The target was an ImmA/IrrE family metallo-endopeptidase from Cyanophyceae.

Target sequence: MEWQAQYFASCLLMPKHILEEKRYKYDLTNWKDLYKMKDEFGVTISNLVHRLKSLNWIVHDPNSKQIYLGEAVPSRKKE

Starting antibody Fv, with heavy (HC) and light (LC) chains each numbered sequentially: VH: QVQLKQSGPGLVAPSQSLSITCTVSGFSLTRARISWVRQPPGKGLEWLGVIYGGGSPDYNSALKSRLTISKDNSKSQVFLKMNSLQSEDTARYYCASTGYYNDKEMYWGQGTSVTVSA VL: DVLMTQSPLSLPVSLGDQASISCRSSQSSDEDDDLNYVEWYLQKPGQSPKLLIYKNSFLASGVPNRFSGSGSGTDFTLKISRVEAEDLGVYYCFQHGEDTDTFGGGTKLEIK

Predicted structure:
Amino acid sequence: MEWQAQYFASCLLMPKHILEEKRYKYDLTNWKDLYKMKDEFGVTISNLVHRLKSLNWIVHDPNSKQIYLGEAVPSRKKE
Amino acid sequence: QVQLKQSGPGLVAPSQSLSITCTVSGFSLTRARISWVRQPPGKGLEWLGVIYGGGSPDYNSALKSRLTISKDNSKSQVFLKMNSLQSEDTARYYCASTGYYNDKEMYWGQGTSVTVSA
Amino acid sequence: DVLMTQSPLSLPVSLGDQASISCRSSQSSDEDDDLNYVEWYLQKPGQSPKLLIYKNSFLASGVPNRFSGSGSGTDFTLKISRVEAEDLGVYYCFQHGEDTDTFGGGTKLEIK
Repeated sequence: MEWQAQYFASCLLMPKHILEEKRYKYDLTNWKDLYKMKDEFGVTISNLVHRLKSLNWIVHDPNSKQIYLGEAVPSRKKE
Repeated sequence: QVQLKQSGPGLVAPSQSLSITCTVSGFSLTRARISWVRQPPGKGLEWLGVIYGGGSPDYNSALKSRLTISKDNSKSQVFLKMNSLQSEDTARYYCASTGYYNDKEMYWGQGTSVTVSA
Repeated sequence: DVLMTQSPLSLPVSLGDQASISCRSSQSSDEDDDLNYVEWYLQKPGQSPKLLIYKNSFLASGVPNRFSGSGSGTDFTLKISRVEAEDLGVYYCFQHGEDTDTFGGGTKLEIK
């Protein structure tokens, strides 16, 4: 129940379609870009990282500075 | 095993540009963060910038207008370019990378000694 | 920009002494700690820096356990429980910032 409530709140605060619009602008392997993104949503960096991991857009080991792009990450192509 | 090998000129005239190449072996640049650090003689370490696996760079704000960090993933090369060099840019320049799987290991290039003189 | 204020600048010791080096960050720390990292480096004369501590308190590969890192928020400390000759050199703290990553000014650990 707790994880479902946290997941639901995360989806409301960071809707996937808005994340997709921001993906064009930001390099998701770059922490500074992630900090800009989290400010635009008004969430913590941990909230954003957890959201992106749950979407399989990034892979990140919490004991590492490294971020890899996940299998589900959208292209950065312009429309 | 991971190696970072640096190449570039050691002597640069004032107002000219510096170009250093860091060639990486032992892992893919798409999975690595490569940082640039310099150290003036007898002074401390100064972070210059970083390029992320996804290809975007970040820079030291005081130097940002003169720096470009880029890479060629297919050649496993990372490039540092710095414009408008002055005597205070005399330093040993390093590239460095965190280990492939975690932050427990860190690898440094041998360093490039750069002297800016008239 | 993040400023890392490191103290002392010079730390004379006898072998076997305990040593303590402090680093203070100007960065606001109301973010989650998982993504705010302080690292500690040792540089011996004529050598590249070597990572000692990552993520505030974890030992890097091959670093002996007489080294320890601690701290949170804006205040961070590196301790050496018993200084050995191989520990002499200049110590730097380092922090990732929102805009710029920053080294501290350095602390020279030397024999009195």

All structures and binding outcomes described here came from computation, not from laboratory measurement.

The first variant changed LC leucine 35 to threonine, where the leucine had only grazed target Tyr35. Predicted binding was unchanged. The threonine rested against target Trp31 and hydrogen-bonded to target Tyr35, while LC Asp32 reached target Thr44, evidently for little net benefit. The starting design remained the parent, the design to beat.

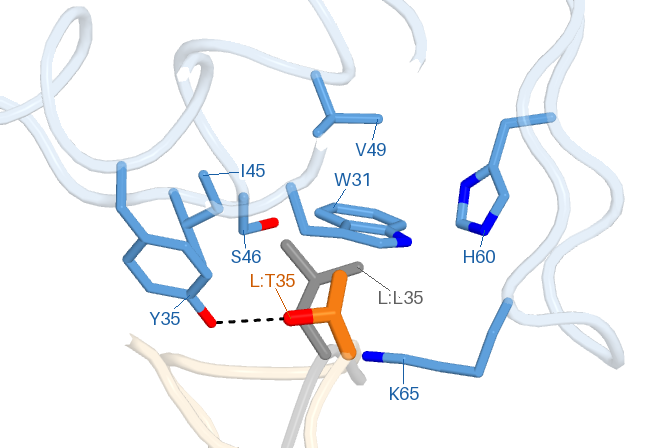
LC leucine 35 to threonine near target Trp31 and Tyr35, with the old side chain gray, the new one orange and target residues blue. Each close-up shows one of several predicted models, with close polar atoms joined by dashes; some don't hold up in repeat predictions, and the text doesn't count them.

Next came LC tyrosine 37 to glutamate, replacing a ring that lay against target Lys65. The mutation was predicted to be neutral. Glutamate kept that packing and added a salt bridge, and the LC Asp34 backbone bonded to the same lysine. Charge pairing may have just compensated for the lost ring.

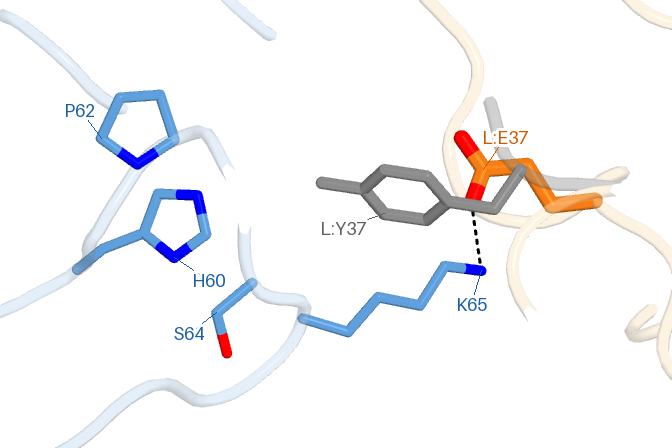
LC tyrosine 37 to glutamate, beside target Ser64 and Lys65.

The mutation of LC glutamate 31 to methionine altered a residue with no consistent target contact. Predicted binding stayed level with the parent's. Methionine reached target Tyr35, but LC His96 left target Lys65, possibly cancelling the benefit.

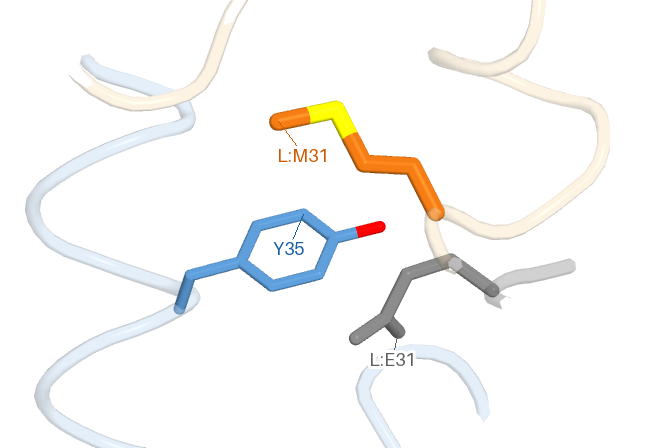
LC glutamate 31 to methionine near target Tyr35, with the old binder overlaid on the new pose.

One variant paired HC tyrosine 101 to leucine with HC aspartate 103 to tyrosine. HC Tyr101 had no regular partner, whereas the aspartate hydrogen-bonded to target Ser64 and the target Lys65 backbone. Predicted binding was improved, and this became the parent. HC Leu101 packed against target Tyr68 and bonded to it through the backbone, replacing contacts from HC Arg31 and HC Tyr100. HC Tyr103 covered target Asp61, Asn63 and Ser64. Broader packing on this loop probably helped, though neither mutation was tested alone.

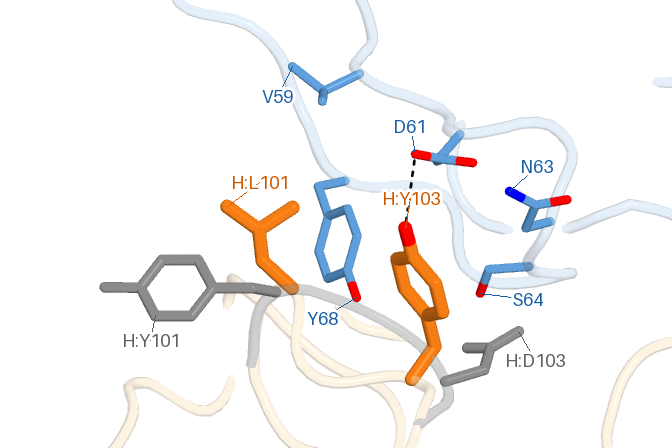
HC tyrosine 101 to leucine and aspartate 103 to tyrosine near target Asp61, Ser64 and Tyr68, with the old binder overlaid on the new pose.

HC tyrosine 52 to threonine was then combined with HC tyrosine 100 to tryptophan. The former ring had touched target Thr29 and Asn30, the latter target Tyr68. The pair was predicted to destabilize the complex. Both replacements kept those contacts, and threonine added hydrogen bonds to target Asp27 and Thr29. However, HC Gly55 lost its bond to target Asp27, and HC Ser56 its bond to target Asn30. This rearrangement or the bulkier tryptophan could have been responsible.

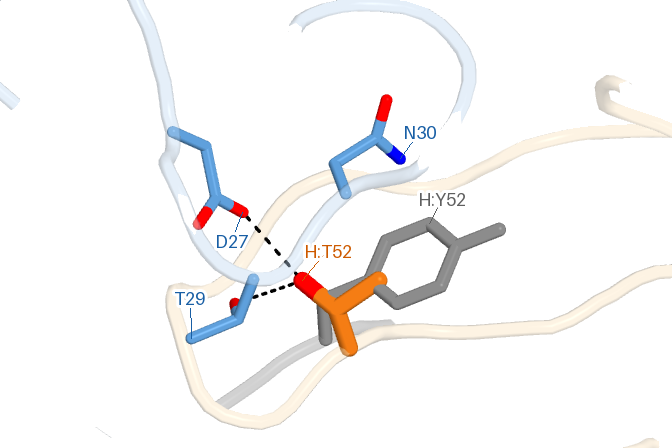
HC tyrosine 52 to threonine, with target Asp27, Thr29 and Asn30.

Another variant changed HC serine 56 to glycine and HC leucine 101 to phenylalanine. The serine had hydrogen-bonded to target Asp27 and Asn30, and the leucine had engaged target Tyr68. The result was a large predicted loss, and the complex could not be modelled reliably. Removing the hydroxyl, loosening the loop or crowding by the new ring were all possible causes.

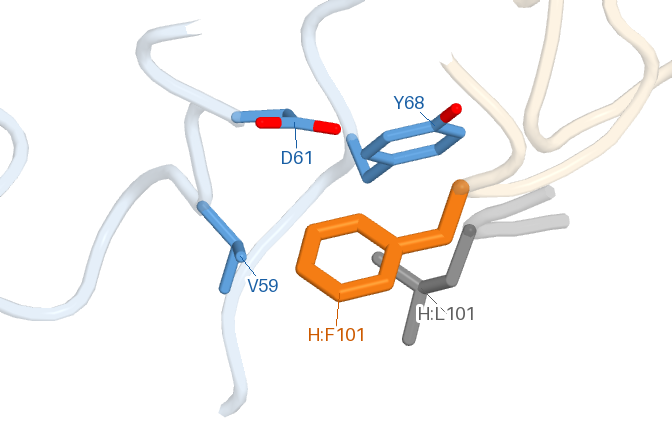
HC leucine 101 to phenylalanine, near target Val59, Asp61 and Tyr68.

Changing HC arginine 31 to leucine replaced a side chain that only brushed target Tyr68 in this parent. Predicted binding was reduced. Leucine made glancing contact with target Gln66 and Tyr68, which did not explain the loss.

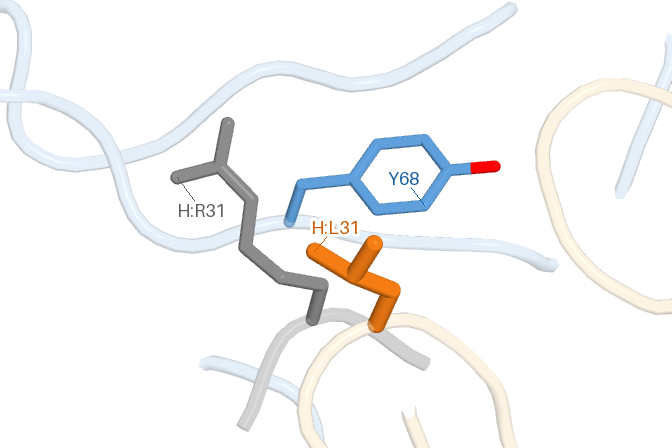
HC arginine 31 to leucine, beside target Tyr68.

LC tyrosine 37 to proline removed a ring that now sat against target Ser64 and Lys65. This was predicted to be strongly deleterious. Proline touched only the lysine, and HC Tyr103 lost target Asn63. Shorter reach and a constrained backbone may both have contributed.

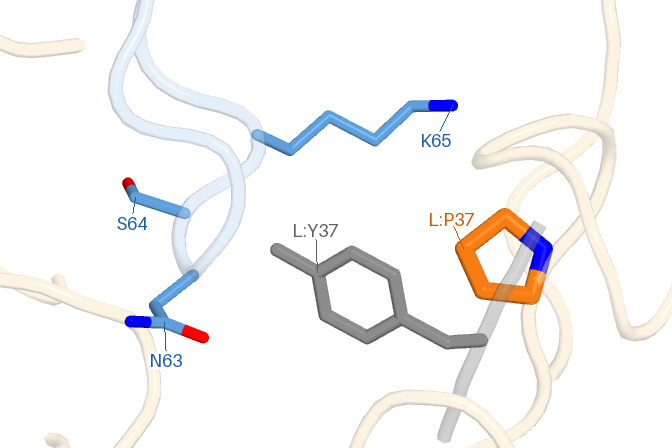
LC tyrosine 37 to proline, with target Asn63, Ser64 and Lys65.

The same contacts were at stake in LC tyrosine 37 to valine. Predicted binding was reduced, and valine likewise retained only target Lys65. Given the neutral glutamate on the earlier parent, the position seemed to need a broad ring or a compensating charge pair, and valine offered neither.

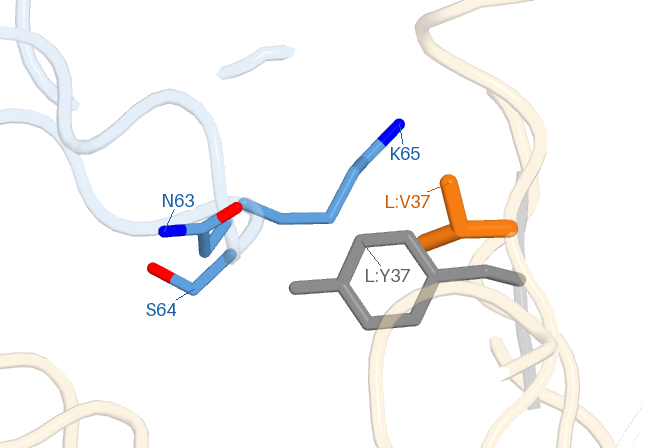
LC tyrosine 37 to valine, near target Asn63, Ser64 and Lys65.

HC tyrosine 103 to tryptophan was tried with LC leucine 35 to arginine. The tyrosine had covered target Asp61, Asn63 and Ser64, while the leucine touched target Trp31 and made a backbone bond to target Lys65. Together they gave a predicted loss. Tryptophan missed target Asn63, and arginine kept the backbone bond but swapped target Trp31 for Tyr35. Either change in packing might have mattered.

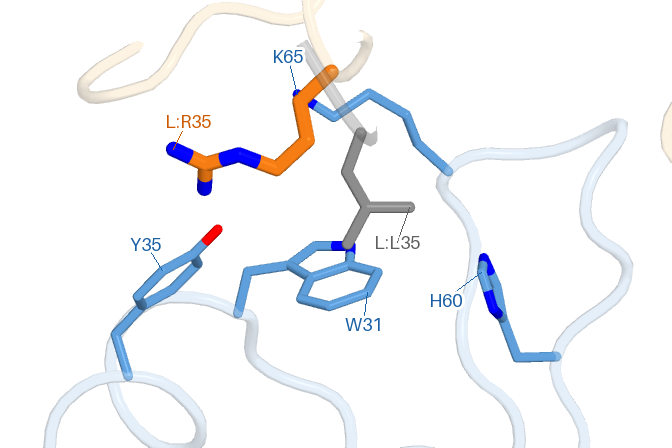
LC leucine 35 to arginine, among target Trp31, Tyr35, His60 and Lys65.

LC leucine 35 to tryptophan put a larger side chain at that same contact with target Trp31 and Lys65. Predicted binding was unchanged. The indole spread across target Trp31, Ile45, Ser46, Val49 and His60, but the backbone bond to the lysine disappeared, perhaps offsetting the extra packing.

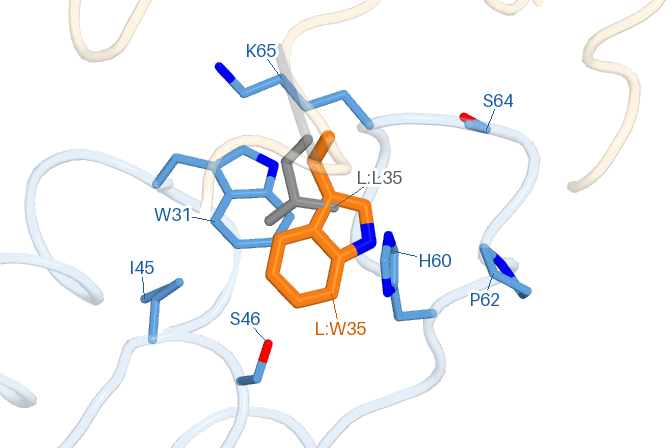
LC leucine 35 to tryptophan, among target Trp31, Ile45, Ser46 and His60.

The next mutation, HC tyrosine 100 to glutamate, removed a ring lying against target Tyr68. It was predicted to stabilize the complex and was carried forward. The backbones of HC Glu100 and HC Gly99 now bonded to target Gln66, and HC Arg31 regained target Tyr68. This apparently outweighed the loss of HC Arg33 and HC Thr98 contacts with target Gln66, and of the HC Leu101 backbone bond. With no new salt bridge, loop repositioning seemed the likelier explanation.

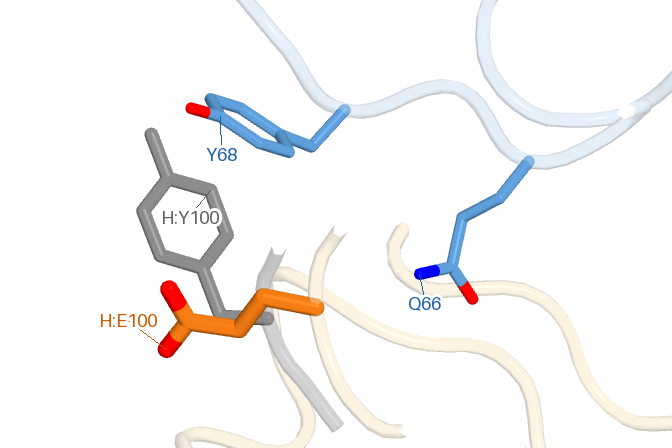
HC tyrosine 100 to glutamate, with target Gln66 and Tyr68.

On this parent, HC arginine 31 to tyrosine replaced a residue packed against target Tyr68. Predicted binding was sharply reduced. Tyrosine kept that packing and made a backbone bond to target Gln66, but HC Gly99 and HC Glu100 lost theirs, suggesting that the ring disturbed the neighbouring loop.

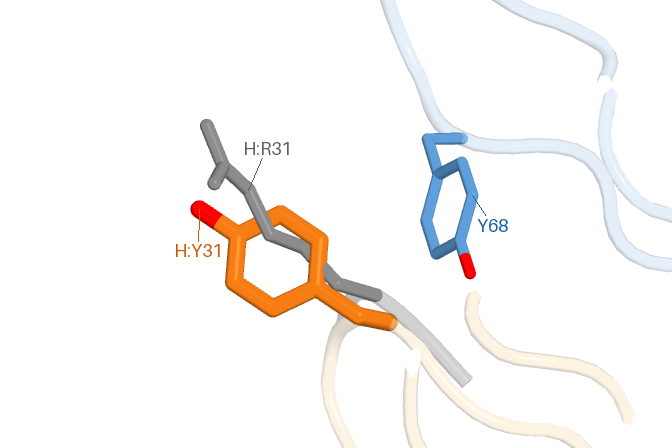
HC arginine 31 to tyrosine, beside target Tyr68.

HC tyrosine 52 to glutamine exchanged the ring resting on target Thr29 and Asn30 for an amide. The change was predicted to be neutral. Glutamine preserved both contacts, and HC Asp58 gained a hydrogen bond to target Asn30, so aromaticity appeared dispensable here.

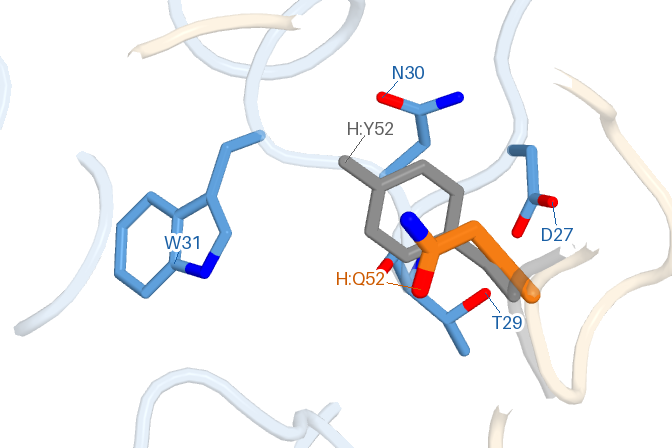
HC tyrosine 52 to glutamine, near target Thr29 and Asn30.

HC glycine 54 to aspartate added a side chain where the backbone had bonded to target Thr29. A large predicted loss followed, with no dependable bound arrangement to inspect. The turn may have required glycine, or the carboxylate may have repelled nearby target Asp27.

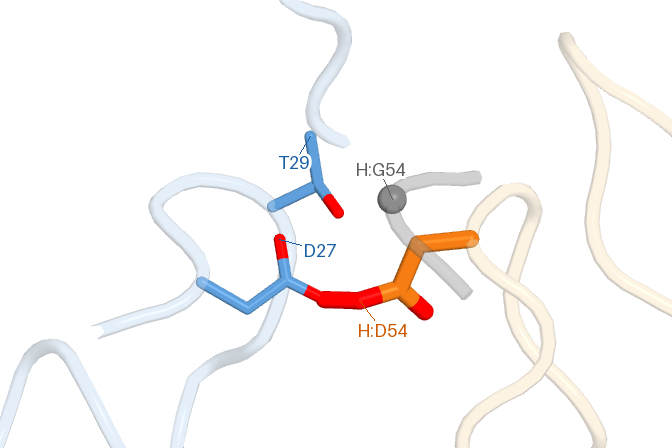
HC glycine 54 to aspartate, with target Asp27 and Thr29.

HC arginine 31 to lysine was accompanied by HC proline 57 to glycine. Arginine had leaned on target Tyr68, while proline scarcely reached target Asn30. The combination was predicted to be deleterious. Those contacts persisted and others formed elsewhere, but HC Glu100 lost its backbone bond to target Gln66. Lysine may have imitated arginine poorly, or glycine may have made its loop too flexible.

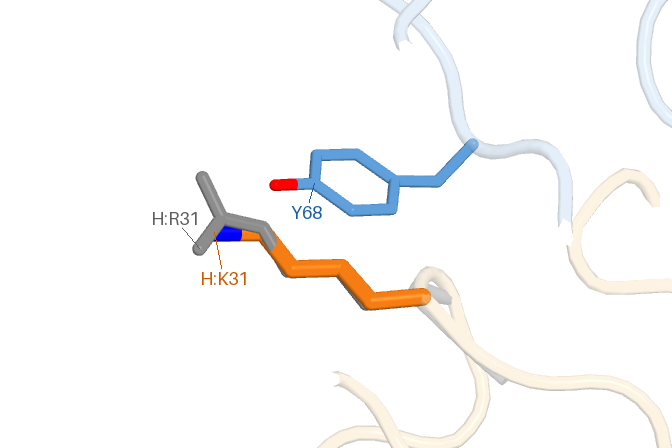
HC arginine 31 to lysine, beside target Tyr68.

HC asparagine 102 to glycine removed a side chain that had no lasting target contact. Predicted binding was improved, making this the new parent. The glycine backbone hydrogen-bonded to target Ser64, although HC Leu101 left target Tyr68. Glycine's conformational freedom plausibly let the main chain approach the target.

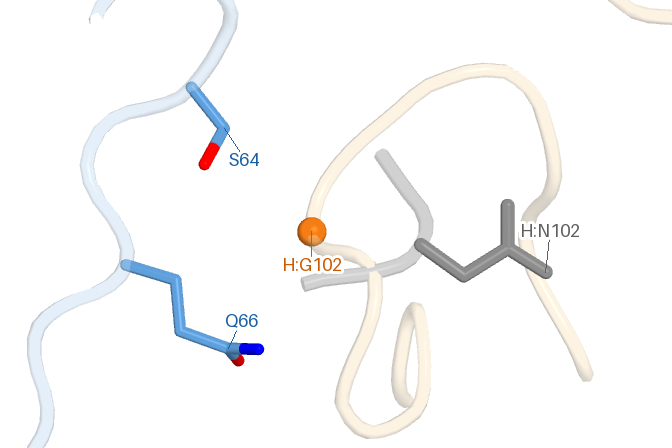
HC asparagine 102 to glycine, near target Ser64 and Gln66.

HC threonine 98 to lysine was paired with HC glutamate 100 to threonine. The old threonine had skimmed target Gln66, to which the glutamate backbone was bonded. Predicted binding was unchanged. HC Lys98 stayed marginal, HC Thr100 met target Tyr68, and HC Leu101 packed against target Val59, Gln66 and Tyr68. This packing seemingly balanced the backbone bonds lost at HC positions 99 and 100.

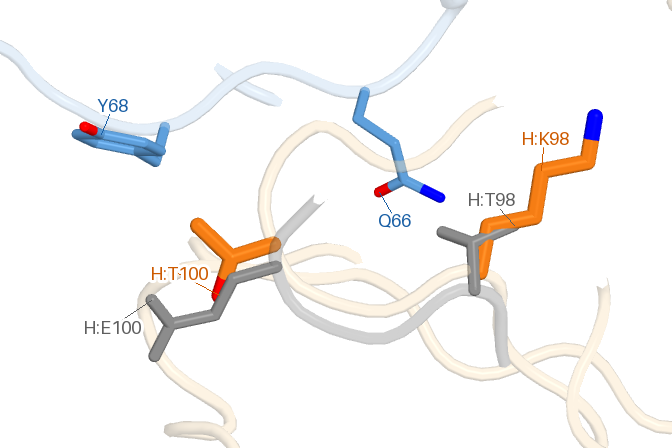
HC threonine 98 to lysine and glutamate 100 to threonine, with target Gln66 and Tyr68.

The best design therefore carried four HC mutations, all in the third hypervariable loop: tyrosine 100 to glutamate, tyrosine 101 to leucine, asparagine 102 to glycine and aspartate 103 to tyrosine. Its predicted binding was greatly improved over the start, though the interface was modelled with only moderate confidence.

Final sequence: VH: QVQLKQSGPGLVAPSQSLSITCTVSGFSLTRARISWVRQPPGKGLEWLGVIYGGGSPDYNSALKSRLTISKDNSKSQVFLKMNSLQSEDTARYYCASTGELGYKEMYWGQGTSVTVSA VL: DVLMTQSPLSLPVSLGDQASISCRSSQSSDEDDDLNYVEWYLQKPGQSPKLLIYKNSFLASGVPNRFSGSGSGTDFTLKISRVEAEDLGVYYCFQHGEDTDTFGGGTKLEIK

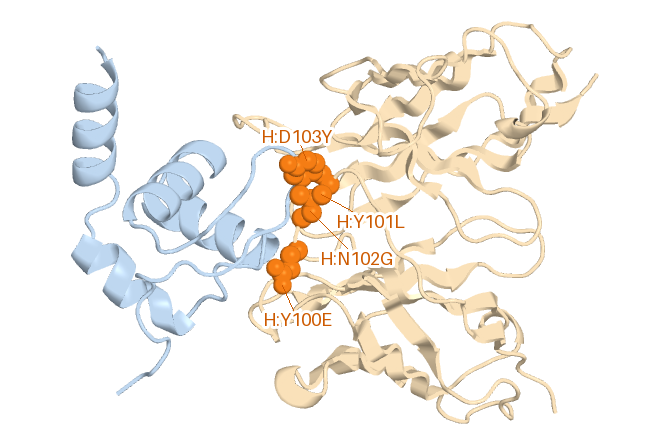
The final complex, with the target pale blue, the binder pale orange and the mutated side chains as orange spheres.

Overall, the predictions favored a binder that followed the target loop from Asp61 to Tyr68 closely. HC Gly99, Glu100 and Gly102 supplied backbone bonds to target Gln66 and Ser64, tyrosines at HC 103 and LC 37 combined packing with hydrogen bonding, and HC Arg31 lay against target Tyr68. At target Asp27, Thr29 and Asn30, they favored keeping the small HC Gly54 and Ser56, with tyrosine or glutamine at HC 52. LC 35, beside target Trp31, accepted uncharged side chains of varied size.

The predictions argued against proline or valine at LC 37, aspartate at HC 54 and replacing HC Arg31. Added bulk or extra contacts did not reliably help, especially where existing backbone hydrogen bonds were lost.